Reworking a nanobody against a histidine-rich helical face of a DUF721 domain protein

The target is a DUF721 domain-containing protein from Flavobacteriales, and the site in question is a helical surface of mixed character. Greasy side chains (Val41, Phe42, Val64, Leu65, Leu69, Leu76) lie among histidines (His45, His67, His72) and charged residues (Glu44, Glu68, Glu78, Arg79). A binder therefore has to cover nonpolar surface while giving the polar groups, Glu68 above all, suitable partners. No binder described here has been made or tested; the structures and the effects on binding are all computed predictions.

Target sequence: MRSQEKSIGEILKLMTREYGMELKLLQAQAIDAWYSEVPPVFKEHISEVFMLERKLIVRLDDDVLRHELHYHRSTLVERINGHLDRPLVQEIILK

The starting point is a nanobody, a single antibody domain that binds mainly through three loops, CDR1 to CDR3. Its residues are numbered sequentially along the chain shown, not by an antibody scheme.

Starting design: QVQLVEYGGGSVQAGGYLRLSCVASGSTSSIVSMGWYRQAPGKERELVASIITGLDPAYADSVKGRFTISRDNAKNTVYLQMNSLKPEDTAVYYCAAFAGGRGSGSYWGQGTQVTVSS

Computed backbone of the complex, before any changes:
């Protein structure tokens, strides 16, 4: 086994790089899925949407909108992950 | 804009039922979410049930299985069917809506009293 062309350390580096690229792709896809699952008019009231690892962060400028979306978070997590090759989003944080 | 008026409040005994309705008027085609809130004396207003266009209804844990929100777009009306009422459900119930477009933002009704006696 030690006569192989790659060491365990080299294999781990390759896997880490590939995982990082795949993670960034899934994160971008999750943001797109978010916008496809909410009413388009909400876009006017969203100042930021980004992923922090497996958390989808959404900043909103209306208290009613934030409170109502809070109660729909579990459904939105399920629907967003349904757009992805594999589930990424663990929770939605509304700010 | 949007004007909201609640109907159907009243007094009932515990175990009873009531159906609230909220009629929207004005620029109603821009409404994308509607919800019911309640405020008991000395407490903060809390969301009870919510409908966002395209999503299944959502409920506060305290009312799940007892309350049902529904919407009739043809009548611009949202309903709250309240079953198995408890004294703890006593509150002023408010309808709220979020609308997009010109005049985008949230709108509130004046509220309707629900009283549940033991």
């Amino acid at each position: 086994m030690r006569s192989q062309e790659k060491s365990i350390g080299e294999i781990l580096k390759l896997m880490t790089r590939e995982y990082g690229m795949e993670l960034k792709l899934l994160q971008a896809q999750a943001i797109d899925a978010w916008y496809s699952e909410v009413p388009p008019v909400f876009k006017e009231h969203i100042s930021e949407v980004f992923m922090l690892e497996r958390k989808l962060i959404v900043r909103l400028d209306d208290d009613v909108l934030r409170h109502e979306l809070h109660y729909h978070r579990s459904t939105l997590v399920e629907r967003i992950n349904g757009h992805l090759d594999r589930p990424l989003v663990q929770e939605i944080i509304l700010k | 804009q949007v004007q909201l008026v609640e109907y159907g409040g009243g007094s009932v005994q515990a175990g009873g039922y009531l159906r609230l309705s909220c009629v929207a008027s004005g620029s109603t085609s821009s409404i994308v979410s509607m919800g019911w809130y309640r405020q008991a004396p000395g407490k903060e207003r809390e969301l009870v049930a919510s409908i966002i266009t395209g999503l299944d209804p959502a409920y506060a844990d305290s009312v799940k299985g007892r309350f049902t929100i529904s919407r009739d777009n043809a009548k611009n009306t949202v309903y709250l069917q309240m079953n198995s009422l408890k004294p703890e459900d006593t509150a002023v119930y408010y309808c709220a809506a979020f609308a997009g477009g010109r005049g985008s933002g949230s709108y509130w009704g004046q509220g309707t009293q629900v009283t549940v006696s033991s």

In the starting model, the binder's Ile52 and Phe98 cover much of the nonpolar surface, while its Ser33, Tyr37 and Ser50 hydrogen-bond to the target's Glu68. Each design below is compared with the incumbent, the best design so far.

1. From what the model says, F98Y likely diminishes binding, so the starting design remains the incumbent. Phe98 is in CDR3, where its ring packs against the target's Phe42, His45, Asp62 and Leu65. Tyrosine keeps the ring and adds a hydroxyl. The model gives no reliable placement for this variant, so its new contacts can't be read. One plausible reason for the loss is that a polar group is poorly repaid in a contact built largely on nonpolar packing.

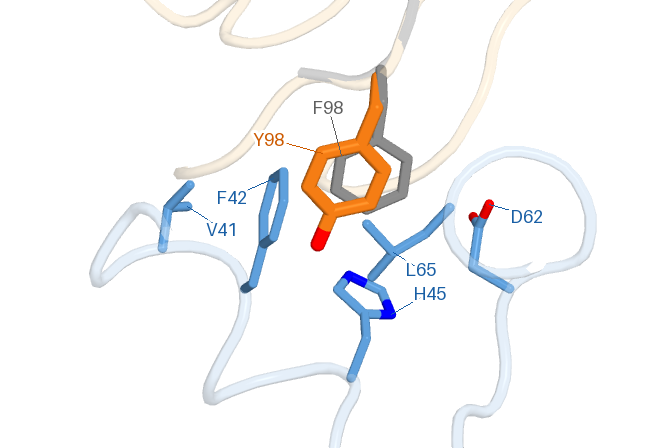
Close-up of F98Y, with the old side chain in gray, the new one in orange, and the target's Val41, Phe42, His45, Asp62 and Leu65 in blue. Each close-up shows one of several predicted models, with close polar atoms joined by dashes; the text follows the consensus of the predictions, so the two can differ.

2. For the S104D variant, we'd expect binding to be about on par with the incumbent's, and the change is not carried forward. Ser104, also in CDR3, hydrogen-bonds to the target's His45. Aspartate keeps that bond and adds packing against the same histidine, but it also brings a negative charge close to the target's Glu44. The likely reading is that the added contact and the like-charge repulsion roughly cancel.

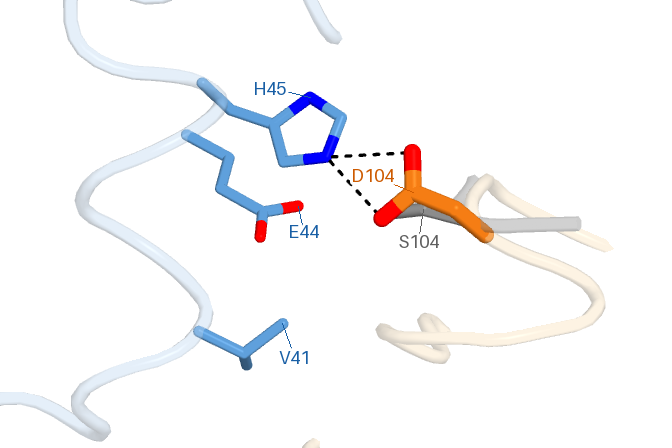
Close-up of S104D, with the target's Val41, Glu44 and His45.

3. The S50E variant is predicted to bind the target far less tightly than the incumbent, which stays in place. Ser50 is a small CDR2 residue that hydrogen-bonds to the target's Glu68 and His72 and packs on Glu68. Glutamate is larger and negatively charged, and the model finds no trustworthy arrangement for it. Putting an acid where serine had met Glu68 probably invites repulsion, and the extra bulk may hurt as well.

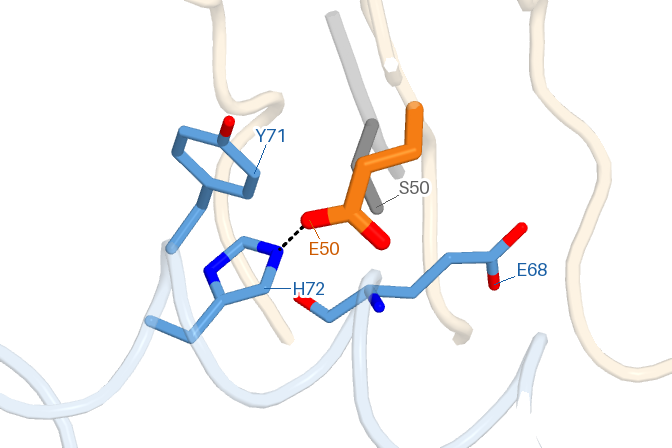
Close-up of S50E, with the target's Glu68, Tyr71 and His72.

4. Set against the incumbent, the D56R variant is judged the better binder by the model, and it becomes the new incumbent. Residue 56 is in CDR2, and its backbone hydrogen bond to the target's His72 is present before and after the change. The difference lies in the side chain. Aspartate's makes no listed contact, whereas arginine's hydrogen-bonds to and packs on Thr75 and forms a salt bridge with Glu78. The gain plausibly comes from placing a positive charge beside an acidic target residue.

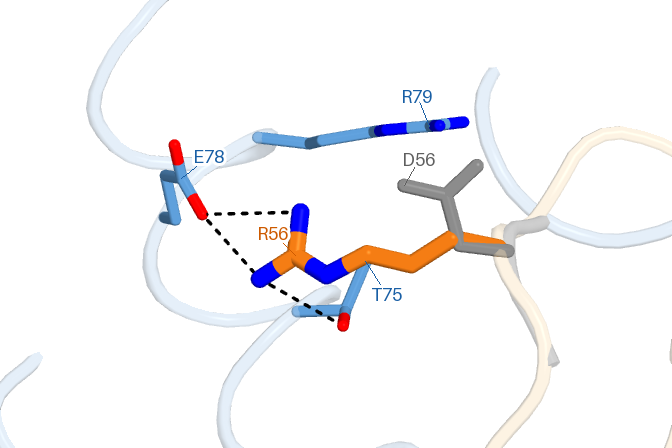
Close-up of D56R, with the target's Thr75, Glu78 and Arg79.

5. Relative to the incumbent, S50Y makes the nanobody a much poorer binder in the prediction, and it is dropped. The change returns to the CDR2 serine that contacts the target's Glu68 and His72, this time with a large aromatic side chain that still carries a hydroxyl. The model cannot place the variant with confidence, so the fate of those hydrogen bonds is unknown. Size is the likeliest culprit, since tyrosine needs far more room than serine.

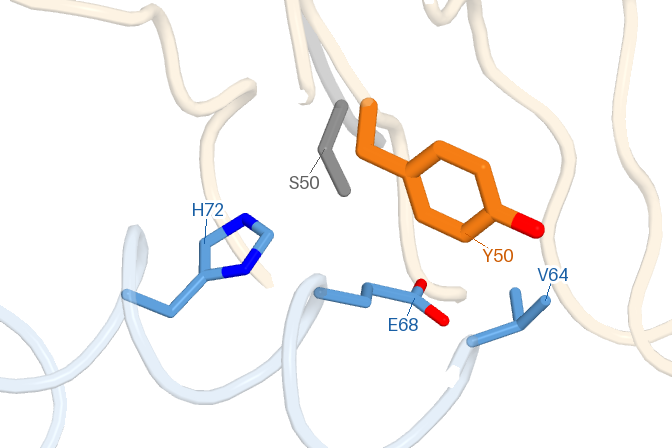
Close-up of S50Y, with the target's Val64, Glu68 and His72.

6. So here's the deal with S50T: it is predicted to bind the target much worse, and the incumbent stands. Threonine is the mildest of substitutions, a serine with one extra methyl group. It keeps the hydrogen bond to the target's Glu68 and packs on both Glu68 and His72, but the hydrogen bond to His72 is gone. Elsewhere, the binder's Leu47 gains packing on the target's His67, and the binder's Arg56 now sits close to the target's Arg79, a like-charge contact. The lost bond and that repulsion may both contribute, though they hardly seem enough to account for so large a drop.

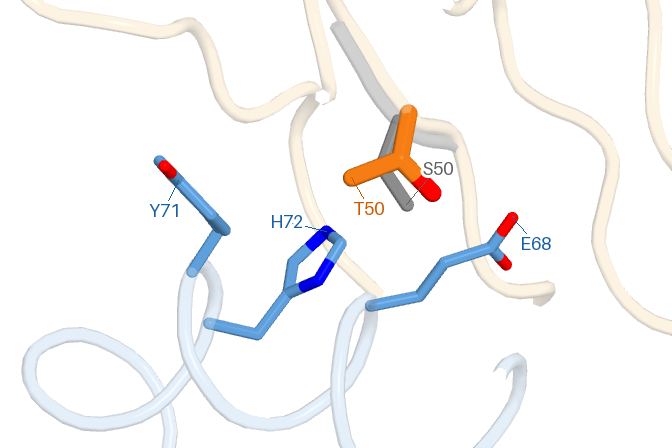
Close-up of S50T, with the target's Glu68, Tyr71 and His72.

7. From what the model says, M34I likely has little or no effect on binding, and the incumbent is kept. Met34 is in CDR1 at the margin of the interface, making only slight contact with the target's Glu68. Isoleucine does the same. Exchanging one nonpolar side chain for another at such a marginal contact would reasonably change little.

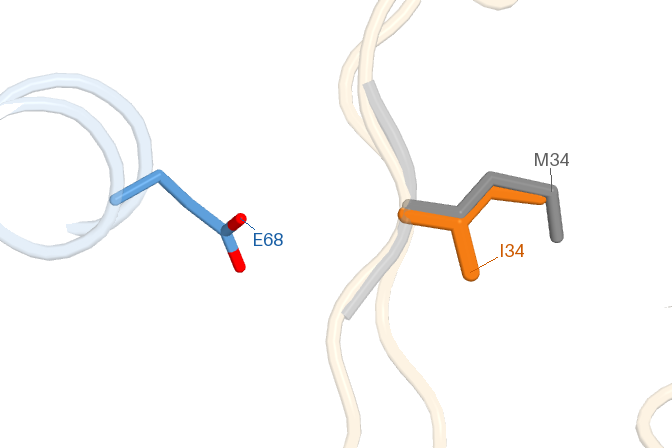
Close-up of M34I, with the target's Glu68.

8. For the I52G variant, we'd expect binding to be far weaker than the incumbent's, so isoleucine stays. Ile52, in CDR2, packs on five target residues: Pro39, Phe42, Glu68, Leu69 and His72. Glycine has no side chain with which to replace any of that, and the model offers no dependable pose for the variant. Losing a sizeable nonpolar group from the middle of these contacts is the probable cause.

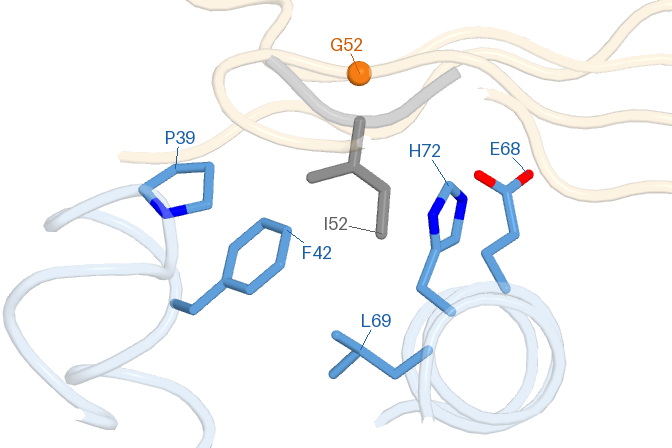
Close-up of I52G, the variant laid onto the earlier design's pose, with the target's Pro39, Phe42, Glu68, Leu69 and His72.

9. The F98L variant is predicted to bind the target far less tightly than the incumbent, and it goes no further. Leucine is nonpolar like phenylalanine, but it is smaller and has no aromatic ring. Packing on the target's Phe42, His45 and Asp62 disappears, leaving Leu65 and a new contact with Val64. The binder's Trp108 also loses its packing on Val64, while its Tyr37 gains packing on His67. The likely lesson is that greasiness alone does not suffice here, and that the breadth of the aromatic ring matters.

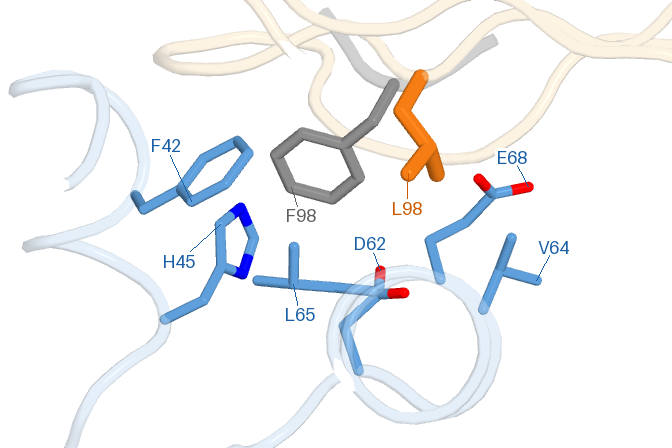
Close-up of F98L, with the target's Phe42, His45, Asp62, Val64, Leu65 and Glu68.

10. Judged by the model against the incumbent, the S50F variant is much the worse binder, and serine is retained. Phenylalanine is bulky like tyrosine but has no hydroxyl, so its side chain cannot make serine's hydrogen bonds to the target's Glu68 and His72. Once more the model settles on no reliable pose. Excess size and lost polarity both plausibly count against it, and this design cannot separate them.

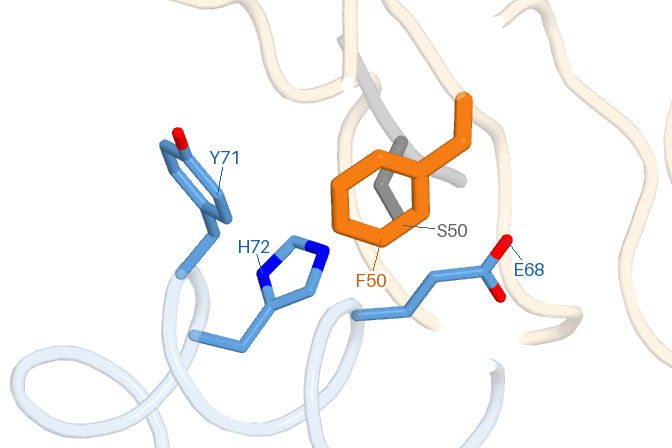
Close-up of S50F, with the target's Glu68, Tyr71 and His72.

11. Relative to the incumbent, V32P makes the nanobody a better binder in the prediction, and it joins D56R in the new incumbent. Residue 32 is in CDR1, and proline packs on the same three target residues as valine did: Pro39, Val41 and Phe42. The changes appear elsewhere. The binder's Tyr37 now packs on the target's His67 and Glu68 and its Leu47 on His67, while Ser50 loses its packing on Glu68. Proline restricts the backbone, which may help hold the loop in a suitable shape, but the direct contacts at this position do not explain the gain.

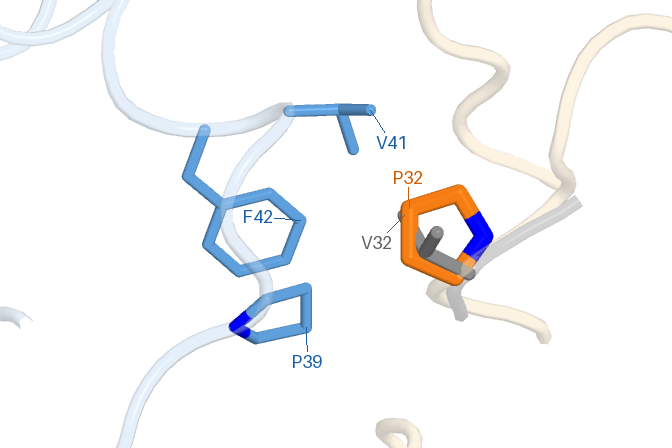
Close-up of V32P, with the target's Pro39, Val41 and Phe42.

12. So here's the deal with F98Y, now tried alongside D56R and V32P: it is predicted to bind the target worse, and the incumbent keeps its phenylalanine. This time the model does place the tyrosine. It packs on the same target residues as phenylalanine, Phe42, His45, Asp62 and Leu65, and adds a hydrogen bond to His45. That the prediction still falls suggests the new bond does not repay the cost of putting a polar hydroxyl there.

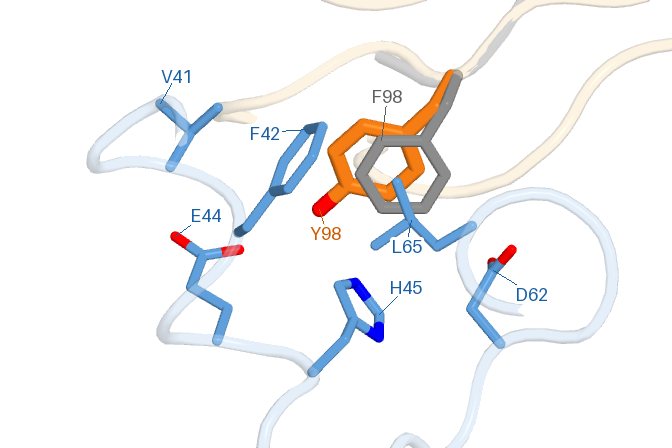
Close-up of F98Y in the updated design, with the target's Val41, Phe42, Glu44, His45, Asp62 and Leu65.

13. From what the model says, T28V likely has no real effect on binding, and it is not adopted. Thr28 is at the CDR1 end of the binder and has no steady contact with the target; nor does the valine that replaces it. With nothing touching the target before or after, a change in polarity here has little obvious way to alter the interface.

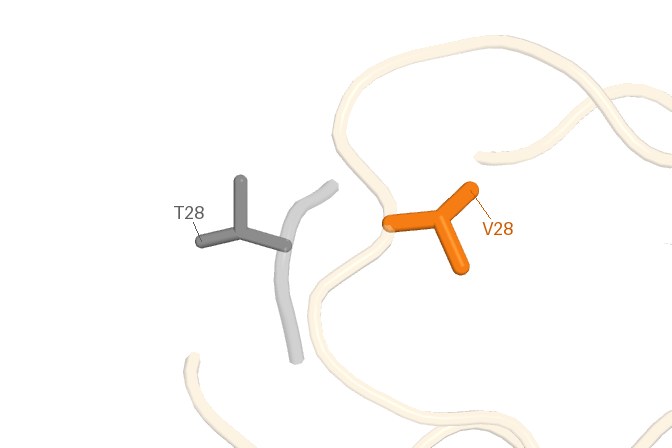
Close-up of T28V, where no target residue is close enough to be drawn.

14. For the S106M variant, we'd expect binding to be roughly equal to the incumbent's, which is retained. In the incumbent, Ser106 of CDR3 hydrogen-bonds to the target's Asp62 and packs on Val64. Methionine gives up that bond, keeps Val64 and reaches Glu68. Around it, the binder's Ser50 gains packing on Glu68 and Leu55 on Thr75, while Tyr37 loses both its hydrogen bond to and its packing on Glu68, and Leu47 loses His67. More nonpolar surface has probably been bought at the price of polar contacts, with little net change.

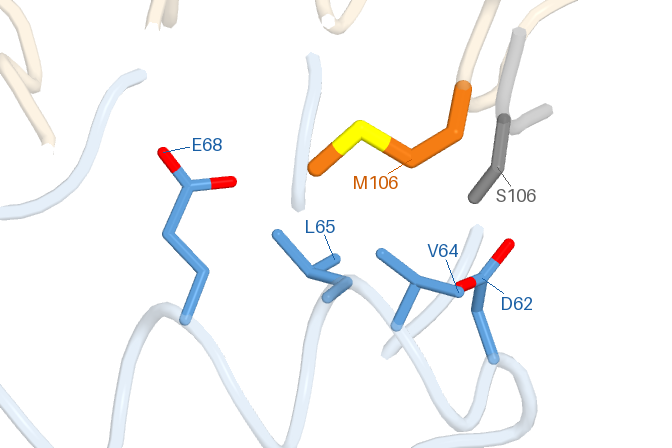
Close-up of S106M, with the target's Asp62, Val64, Leu65 and Glu68.

15. The M34T variant is predicted to bind the target more tightly than the incumbent, and it is carried forward with D56R and V32P. Threonine, like methionine, makes only slight contact with the target's Glu68. Nearby, the backbone of the binder's Gly35 gains a hydrogen bond to Glu68 and Ser50 regains its packing there, while Tyr37 loses its own. Threonine's smaller, more polar side chain may favor this rearrangement around an acidic residue, but its own contact is too slight to explain the improvement.

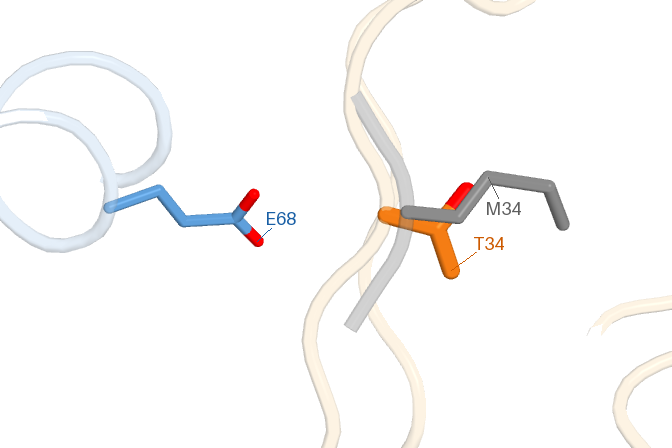
Close-up of M34T, with the target's Glu68.

16. Compared with the incumbent, F98Y is again judged the poorer binder by the model, this time with M34T also present, and phenylalanine stays. Tyrosine keeps its packing on the target's Phe42, His45 and Leu65 and hydrogen-bonds to His45, but no longer packs on Asp62. As before, a gained hydrogen bond does not appear to offset the added polarity in this largely nonpolar contact.

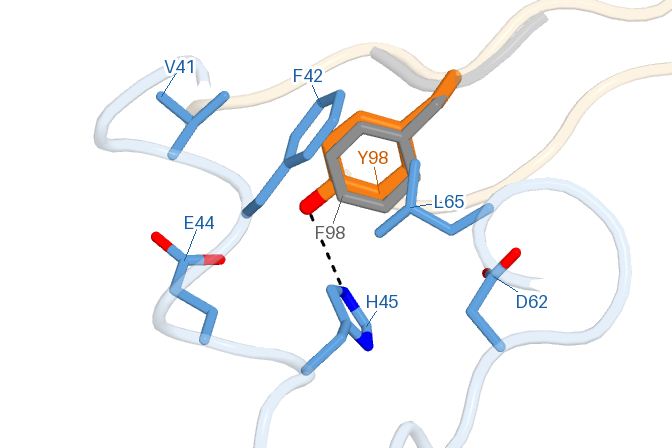
Close-up of F98Y in the later design, with the target's Val41, Phe42, Glu44, His45, Asp62 and Leu65.

The overall best is thus the design carrying D56R, V32P and M34T, predicted to bind far better than the starting nanobody. The model is only moderately confident of its interface.

Final design: QVQLVEYGGGSVQAGGYLRLSCVASGSTSSIPSTGWYRQAPGKERELVASIITGLRPAYADSVKGRFTISRDNAKNTVYLQMNSLKPEDTAVYYCAAFAGGRGSGSYWGQGTQVTVSS

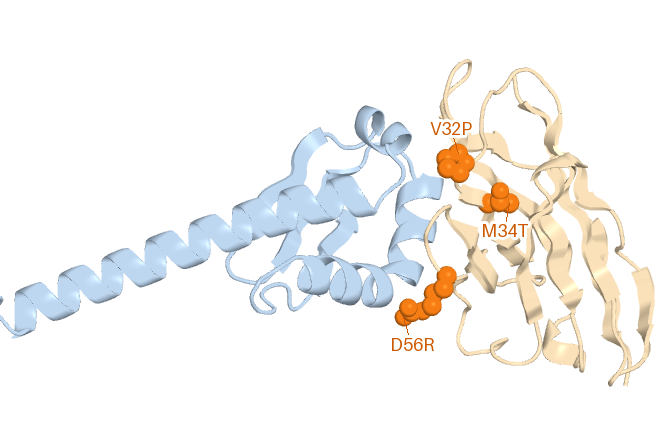
The whole final complex, with the target in pale blue, the binder in pale orange, and the side chains that differ from the start shown as orange spheres.

What this target wants, as far as the predictions go, is a nonpolar core with precise polar contacts around it. At position 98 they favor phenylalanine: leucine gives up aromatic contact, and tyrosine's hydroxyl does not pay even when it reaches the target's His45. At position 52 they favor a substantial nonpolar side chain such as isoleucine, which covers Phe42, Leu69 and their neighbors; glycine leaves that surface without a partner.

Position 50, facing the target's Glu68 and His72, calls for a small side chain with a hydroxyl. Serine outperforms every replacement tried, and even threonine is predicted to cost a great deal, so bulk and negative charge are best avoided there. At position 56 a positive charge is favored, since arginine can pair with the target's Glu78, although the target's Arg79 is close enough to make its placement matter.

In CDR1, proline at 32 and threonine at 34 are both favored, for reasons the contacts only partly reveal. Isoleucine at 34 brought no gain, but it was tried before proline was in place, so the comparison is not a clean one. Positions 28, 104 and 106 look tolerant of the single change tried at each. At 104, though, an acid sits near the target's Glu44, so adding negative charge there offers no evident advantage.